# Nanobody mutations against Ferrimonas HPr

The target was the phosphocarrier protein HPr from Ferrimonas.

Target sequence: MYRQSVTIAAKQGIHTRPAALLVQQAKQFPCDIIVYCNGKQASAKSLYRLQTLSLAHGTEIEVSATGDQAEQAVTSLCRFIANMD

Starting nanobody, numbered sequentially rather than by an antibody scheme: QVQLVESGGGVVQPGRSLRLSCAASGSISGVWLMGWYRQAPGKQRELVASISRFIDLTNYADSVKGRFTISRDNSKNTMYLQMNSLKPEDTAVYYCYAEDPVISPDLDVGAKTYWGQGTQVTVSS

Co-folded model of the target and the binder:
Amino acid sequence: MYRQSVTIAAKQGIHTRPAALLVQQAKQFPCDIIVYCNGKQASAKSLYRLQTLSLAHGTEIEVSATGDQAEQAVTSLCRFIANMD
Amino acid sequence: QVQLVESGGGVVQPGRSLRLSCAASGSISGVWLMGWYRQAPGKQRELVASISRFIDLTNYADSVKGRFTISRDNSKNTMYLQMNSLKPEDTAVYYCYAEDPVISPDLDVGAKTYWGQGTQVTVSS
Repeated sequence: MYRQSVTIAAKQGIHTRPAALLVQQAKQFPCDIIVYCNGKQASAKSLYRLQTLSLAHGTEIEVSATGDQAEQAVTSLCRFIANMD
Repeated sequence: QVQLVESGGGVVQPGRSLRLSCAASGSISGVWLMGWYRQAPGKQRELVASISRFIDLTNYADSVKGRFTISRDNSKNTMYLQMNSLKPEDTAVYYCYAEDPVISPDLDVGAKTYWGQGTQVTVSS
């Protein structure tokens, strides 16, 4: 398992469209990817589940992955989250 | 609506190089993946290479690894395929493509794929 914390850069948070982009990026990787936010968690590959989290601008969240390419997945997705408008 | 404009195809001798370009325009803010497929006569369309717009991730078909390099210039919304050491088996129509996420009413995330018109690459002695 690889994990990393990241602060959400998107000024309006990770709402429906940014979340869909996150899902598509996460689906590029074969591993299981989990987003943890304020005591809740969701698969990074499920838009529905991600929308149950409060992914507001400036929130520190954790991305974790288990399986093939887990380190690359976490590093890449955290960079994406940190650089979203 | 995403428009893709391809250029750079042609006829070359084996061992030579070509560089394909694909410029994207229109509603491209959601385009997260671009790449190239090719279709040779009598064969199915196959992935050649793809590049993510937002993360450093590229993929190549095994048949082109080490010979082809995909790259992008985000400031021009343009993707390139540098094709080195071309072989007759690389002869095909090359199609640029782009993917944009589509959110279904049940919040499933699919993809809408946009295609260029194709550019012919012919490798012949």

Every structure and binding effect described here was predicted by computation, not measured.

## P101V

The P101V mutation in CDR3 was predicted to improve binding, and this design became the baseline. The binder's Pro101 had packed against the target's Leu21 and made a backbone hydrogen bond to Arg17. Valine gave up that bond, kept Leu21 and added contact with Ala20. Its branched, nonpolar side chain probably fitted this hydrophobic patch of helix better than the proline ring.

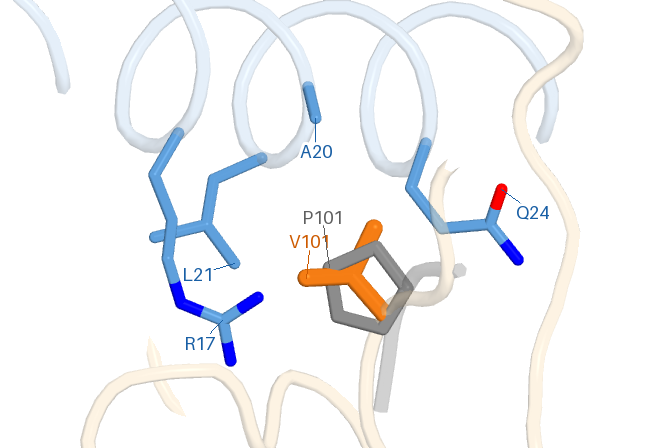
P101V near the target's Arg17, Ala20, Leu21 and Gln24, with the old side chain in gray, the new one in orange and target residues in blue. Throughout, dashed lines are the polar contacts of just the one model drawn; the description keeps to bonds found in a majority of the models.

## D108E

With D108E in CDR3, predicted binding was essentially unchanged, so the baseline was kept. The binder's Asp108 had formed a salt bridge with the target's Lys27, whereas the longer glutamate found no lasting partner. The bridge apparently contributed little, as is common when charged groups can be satisfied by water instead.

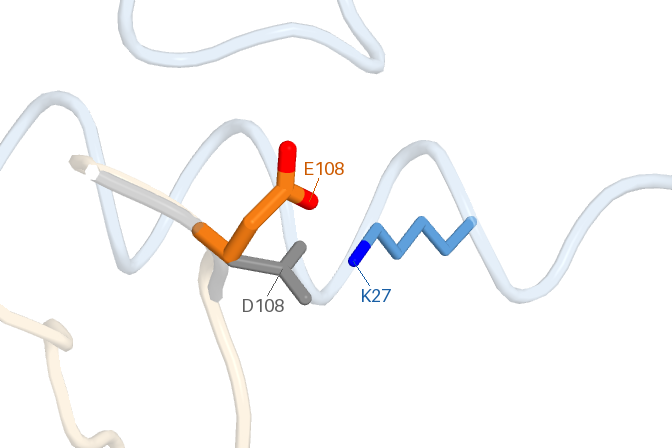
D108E beside the target's Lys27.

## F54L

Predicted binding was weaker with F54L in CDR2, and the mutation was dropped. Leucine touched the same target residues as the binder's Phe54, namely Gln25 and Phe80, so a change of partners did not explain the result. A broad aromatic ring may cover them more fully than a smaller aliphatic group can.

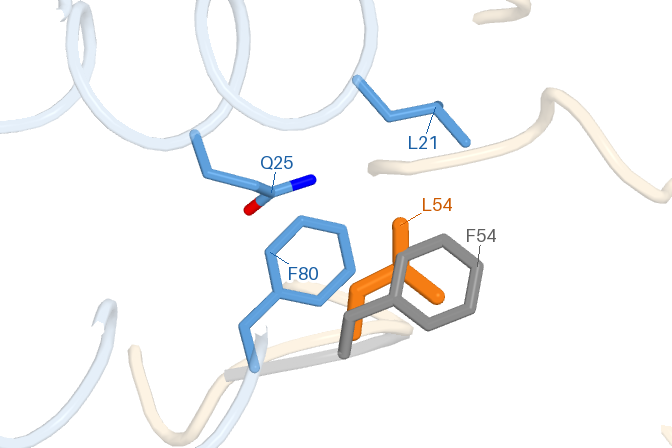
F54L with the target's Leu21, Gln25 and Phe80.

## L107Y

L107Y in CDR3 made no appreciable difference to predicted binding and was not kept. The binder's Leu107 had rested against the target's Leu47 and Tyr48. Tyrosine preserved both contacts and also reached Gln51. There was evidently room for a larger residue, but the extra reach brought no clear benefit.

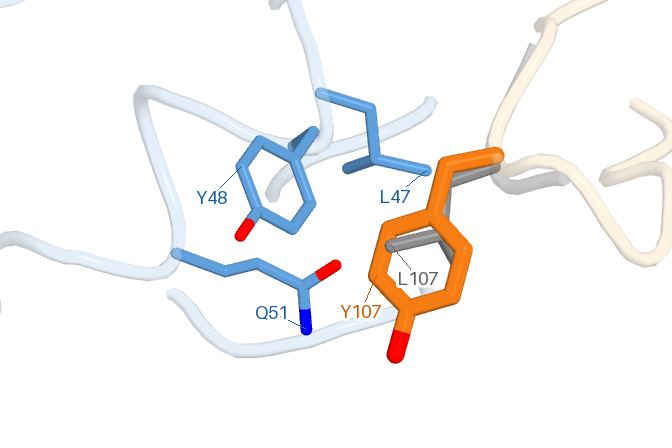
L107Y with the target's Leu47, Tyr48 and Gln51.

## L57M

The design carrying L57M in CDR2 had about the same predicted binding as the baseline, which stayed in place. The binder's Leu57 had lain against the target's Gln28, while methionine lay against the neighboring loop residue Phe29. One nonpolar side chain seemed to have replaced another in a roughly even trade of contacts.

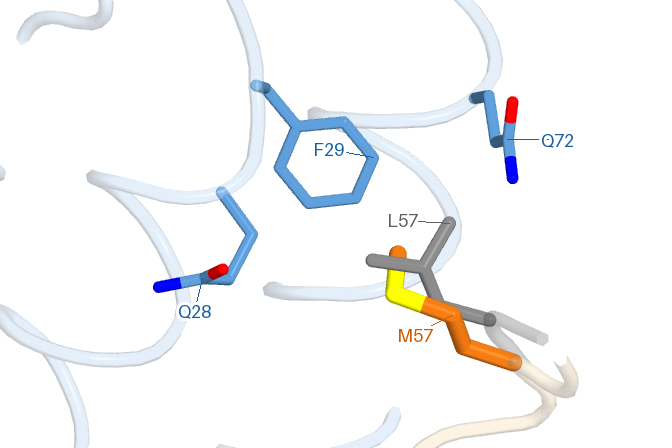
L57M near the target's Gln28, Phe29 and Gln72.

## G30E

G30E in CDR1 was predicted to impair binding and was discarded. The binder's Gly30 had only grazed the target's Arg17 and Leu21. Glutamate packed against Arg17 and formed a salt bridge with it, and the binder's Trp32 gained contact with Leu21. Meanwhile, the binder's Asp100 lost its own bridge to Arg17.

The new charge pair therefore replaced an existing one. The contacts did not clearly account for the decline, though crowding acidic groups around one arginine or losing glycine's backbone freedom could have contributed.

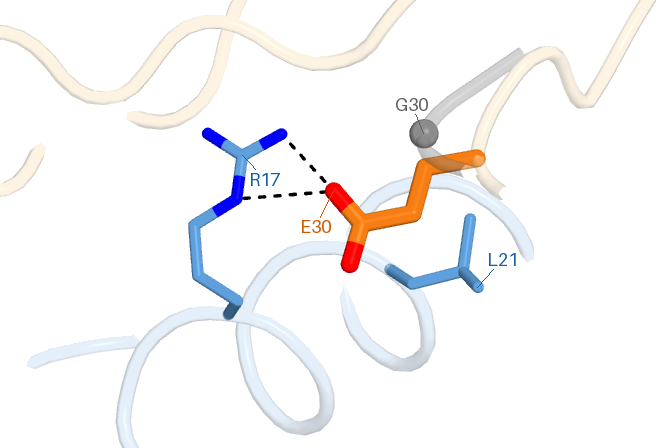
G30E with the target's Arg17 and Leu21.

## L107I

Predicted binding held level with L107I, and the baseline kept its leucine. Isoleucine, which branches closer to the backbone, did not maintain the packing of Leu107 against the target's Leu47 and Tyr48. Instead, the binder's adjacent Asp108 came against Ser46 and Leu47 and hydrogen-bonded to the Leu47 backbone. These new contacts may have compensated, suggesting that this stretch of CDR3 could sit in more than one way.

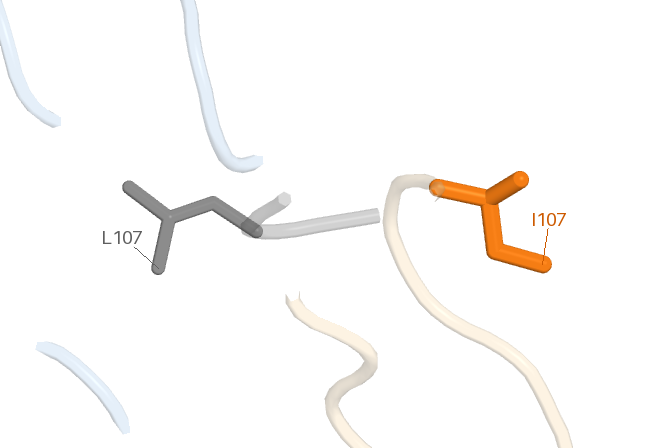
L107I, with the old binder overlaid on the new pose and no target residue near enough to draw.

## D56M

Introducing D56M into CDR2 weakened predicted binding, so it was not carried forward. The binder's Asp56 had made a salt bridge with the target's Arg79 and a backbone hydrogen bond to Gln72. Methionine held no persistent contact. An uncharged side chain cannot pair with arginine as a carboxylate does, and unlike the bridge to Lys27, this polar attachment appeared to matter.

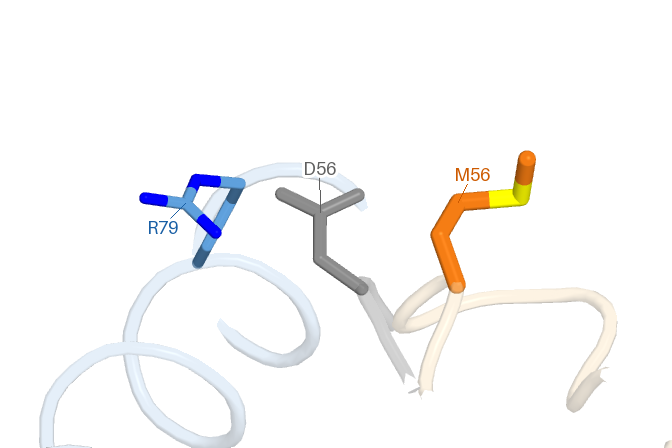
D56M beside the target's Arg79.

## I55Q

Predicted binding was far weaker with I55Q in CDR2, and the baseline was retained. The binder's Ile55 had nestled among the target's Gln25, Phe29 and Ser76, but glutamine made no stable contact. Its neighbors suffered too: Phe54 lost the target's Gln25, and Leu57 lost Gln28. Isoleucine probably served as a hydrophobic anchor for the loop, a role poorly suited to a flexible amide that favors water.

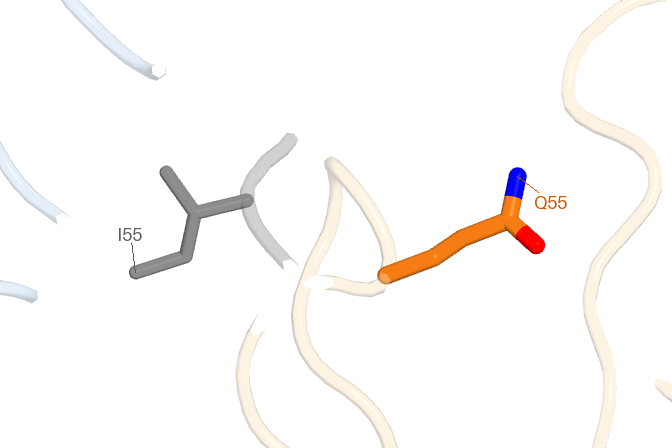
I55Q, with the previous binder superimposed on the new pose and no target residue close enough to be shown.

## F54A

F54A was predicted to impair binding severely and was set aside. Alanine still touched the target's Phe80 but lost the contact that the binder's Phe54 had made with Gln25. Predicted binding at this position thus fell with side-chain size, from phenylalanine to leucine to alanine. The likely requirement was enough nonpolar surface to cover both target residues well.

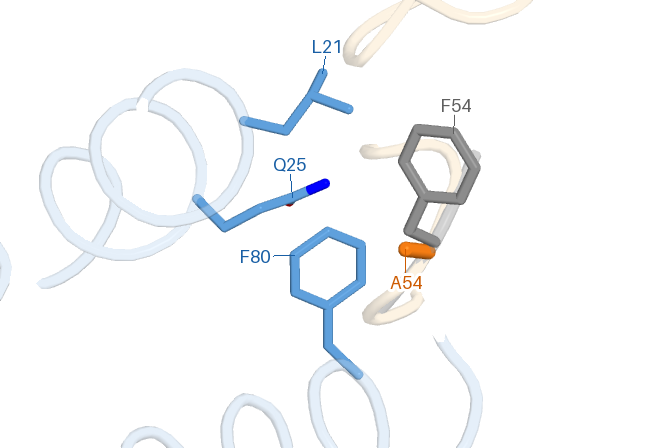
F54A with the target's Leu21, Gln25 and Phe80.

## D100Y

The CDR3 mutation D100Y left predicted binding about where it was and was not adopted. The binder's Asp100 had formed a salt bridge with the target's Arg17, and tyrosine put no consistent contact in its place. That bridge seemed dispensable, which also made its loss an unlikely sole cause of the G30E result.

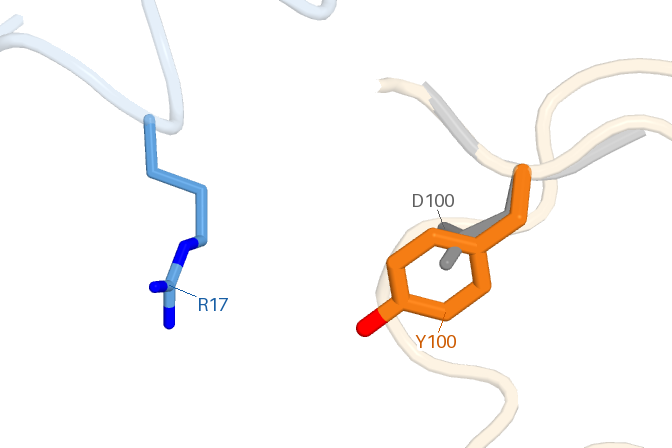
D100Y beside the target's Arg17.

## G110H

No real change in predicted binding followed G110H in CDR3, and glycine was retained. In this comparison, both the binder's Gly110 and the histidine replacing it only brushed the target's Gln24. The added ring seemed to find neither an obstacle nor a useful partner.

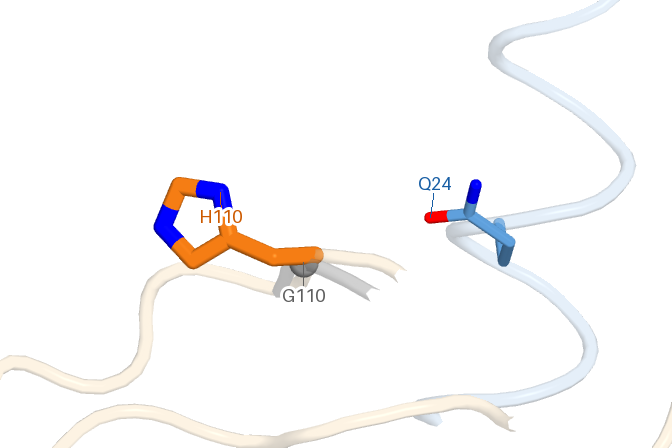
G110H beside the target's Gln24.

## W32F

Predicted binding was stronger with W32F in CDR1, and this design, which also carried P101V, became the new baseline. The binder's Trp32 had packed against the target's Gln24 and Gln28. Phenylalanine kept only Gln24, while the binder's Ser52 in CDR2 gained a hydrogen bond to Gln28. The smaller ring may have preserved useful packing while letting the neighboring loop settle more comfortably against the helix.

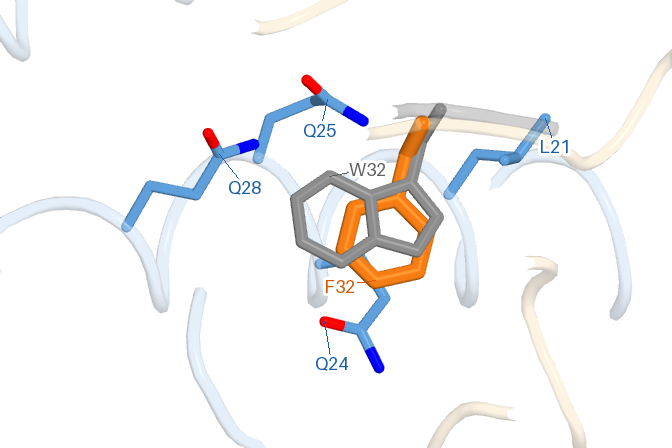
W32F with the target's Leu21, Gln24, Gln25 and Gln28.

## V101N

V101N was predicted to impair binding, so valine stayed. In the current baseline, the binder's Val101 touched the target's Ala20, Leu21 and Gln24. Asparagine kept all of these and added a hydrogen bond to Gln24. That bond probably did not repay the cost of drawing a polar amide out of water and placing it against alanine and leucine. Together with P101V, this pointed to a preference for a compact, branched, nonpolar residue.

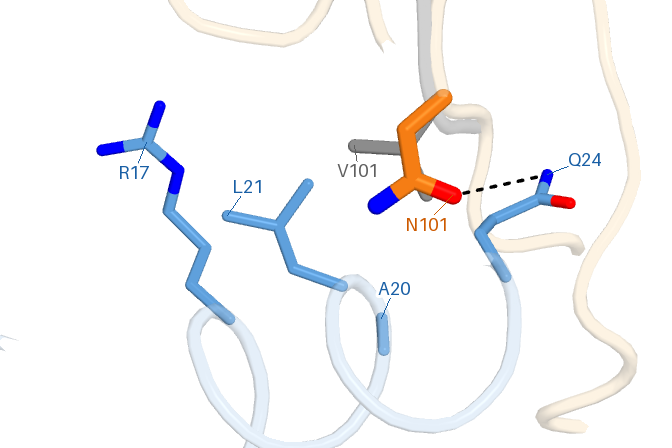
V101N with the target's Arg17, Ala20, Leu21 and Gln24.

## T113I

T113I in CDR3 had little effect on predicted binding, and the baseline stood. Neither the binder's Thr113 nor the isoleucine made sustained contact with the target. The hydrogen bond from the binder's Ser52 to the target's Gln28 disappeared without evident cost, casting doubt on that bond as the main explanation for the W32F gain.

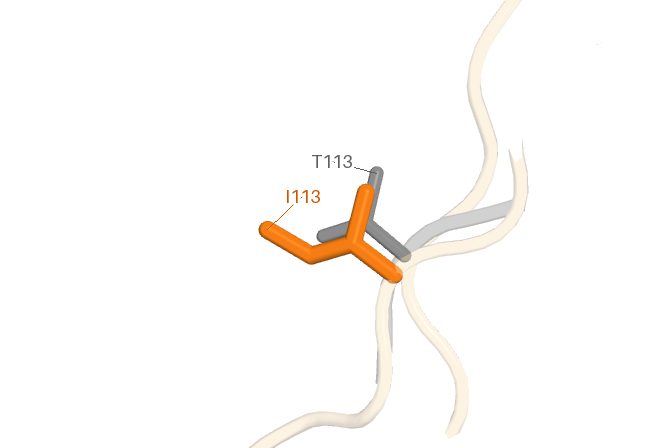
T113I, with no target residue near enough to appear.

## F32K

With F32K, predicted binding was much weaker, and the mutation was not kept. The binder's Phe32 had packed against the target's Gln24, but the lysine design gave no reliable bound structure, so its contacts could not be interpreted. A flexible, charged chain was plausibly a poor substitute for the flat ring surface that both tryptophan and phenylalanine offered.

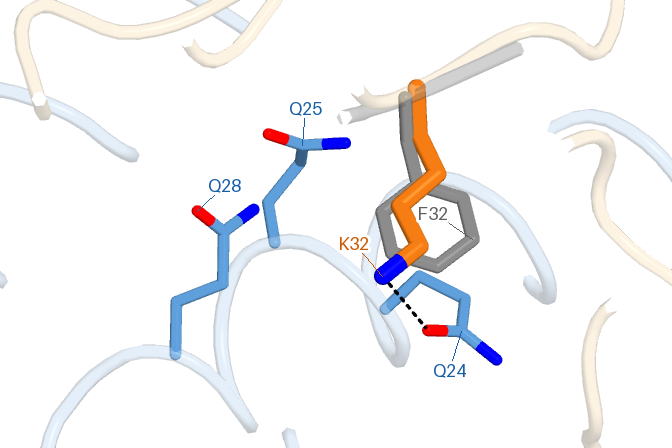
F32K with the target's Gln24, Gln25 and Gln28.

## The final design

The best design combined P101V and W32F. Its predicted binding was far stronger than that of the starting nanobody, and its interface was modelled with moderate confidence.

Final sequence: QVQLVESGGGVVQPGRSLRLSCAASGSISGVFLMGWYRQAPGKQRELVASISRFIDLTNYADSVKGRFTISRDNSKNTMYLQMNSLKPEDTAVYYCYAEDVVISPDLDVGAKTYWGQGTQVTVSS

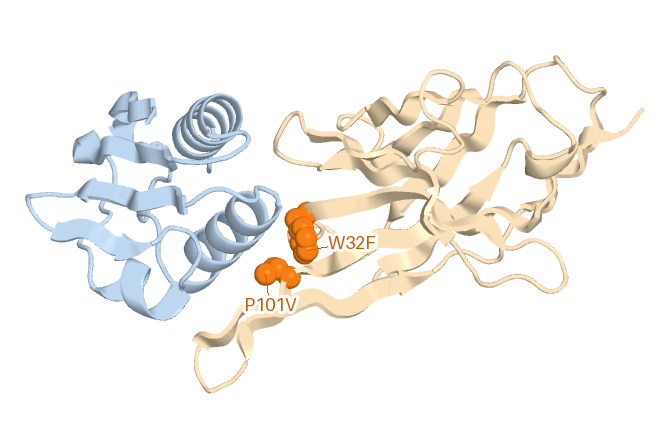
The whole final complex, with the target in pale blue, the binder in pale orange and the side chains that differ from the start as orange spheres.

## What the predictions favored

On this largely helical site, the predictions favored well-fitted nonpolar side chains. In the binder's CDR2, they called for a large ring at position 54 against the target's Gln25 and Phe80, and a hydrophobic anchor at 55 against Phe29 and Ser76. Aspartate at 56, facing Arg79, supplied the salt bridge that appeared most worth preserving. Binder position 32 did best with phenylalanine against the target's Gln24, and position 101 with valine against Ala20, Leu21 and Gln24.

The binder's Ile103 and Val109 also packed against the target's Ala20 and Leu47, but they were never mutated, so their importance remained untested. Binder positions 57, 100, 107, 108, 110 and 113 tolerated the substitutions tried without a clear gain.

The predictions argued against shrinking Phe54, replacing Asp56 with a nonpolar residue, putting glutamate at 30, or placing polar or charged side chains at 32, 55 and 101. A new hydrogen bond or salt bridge was not in itself enough to improve predicted binding.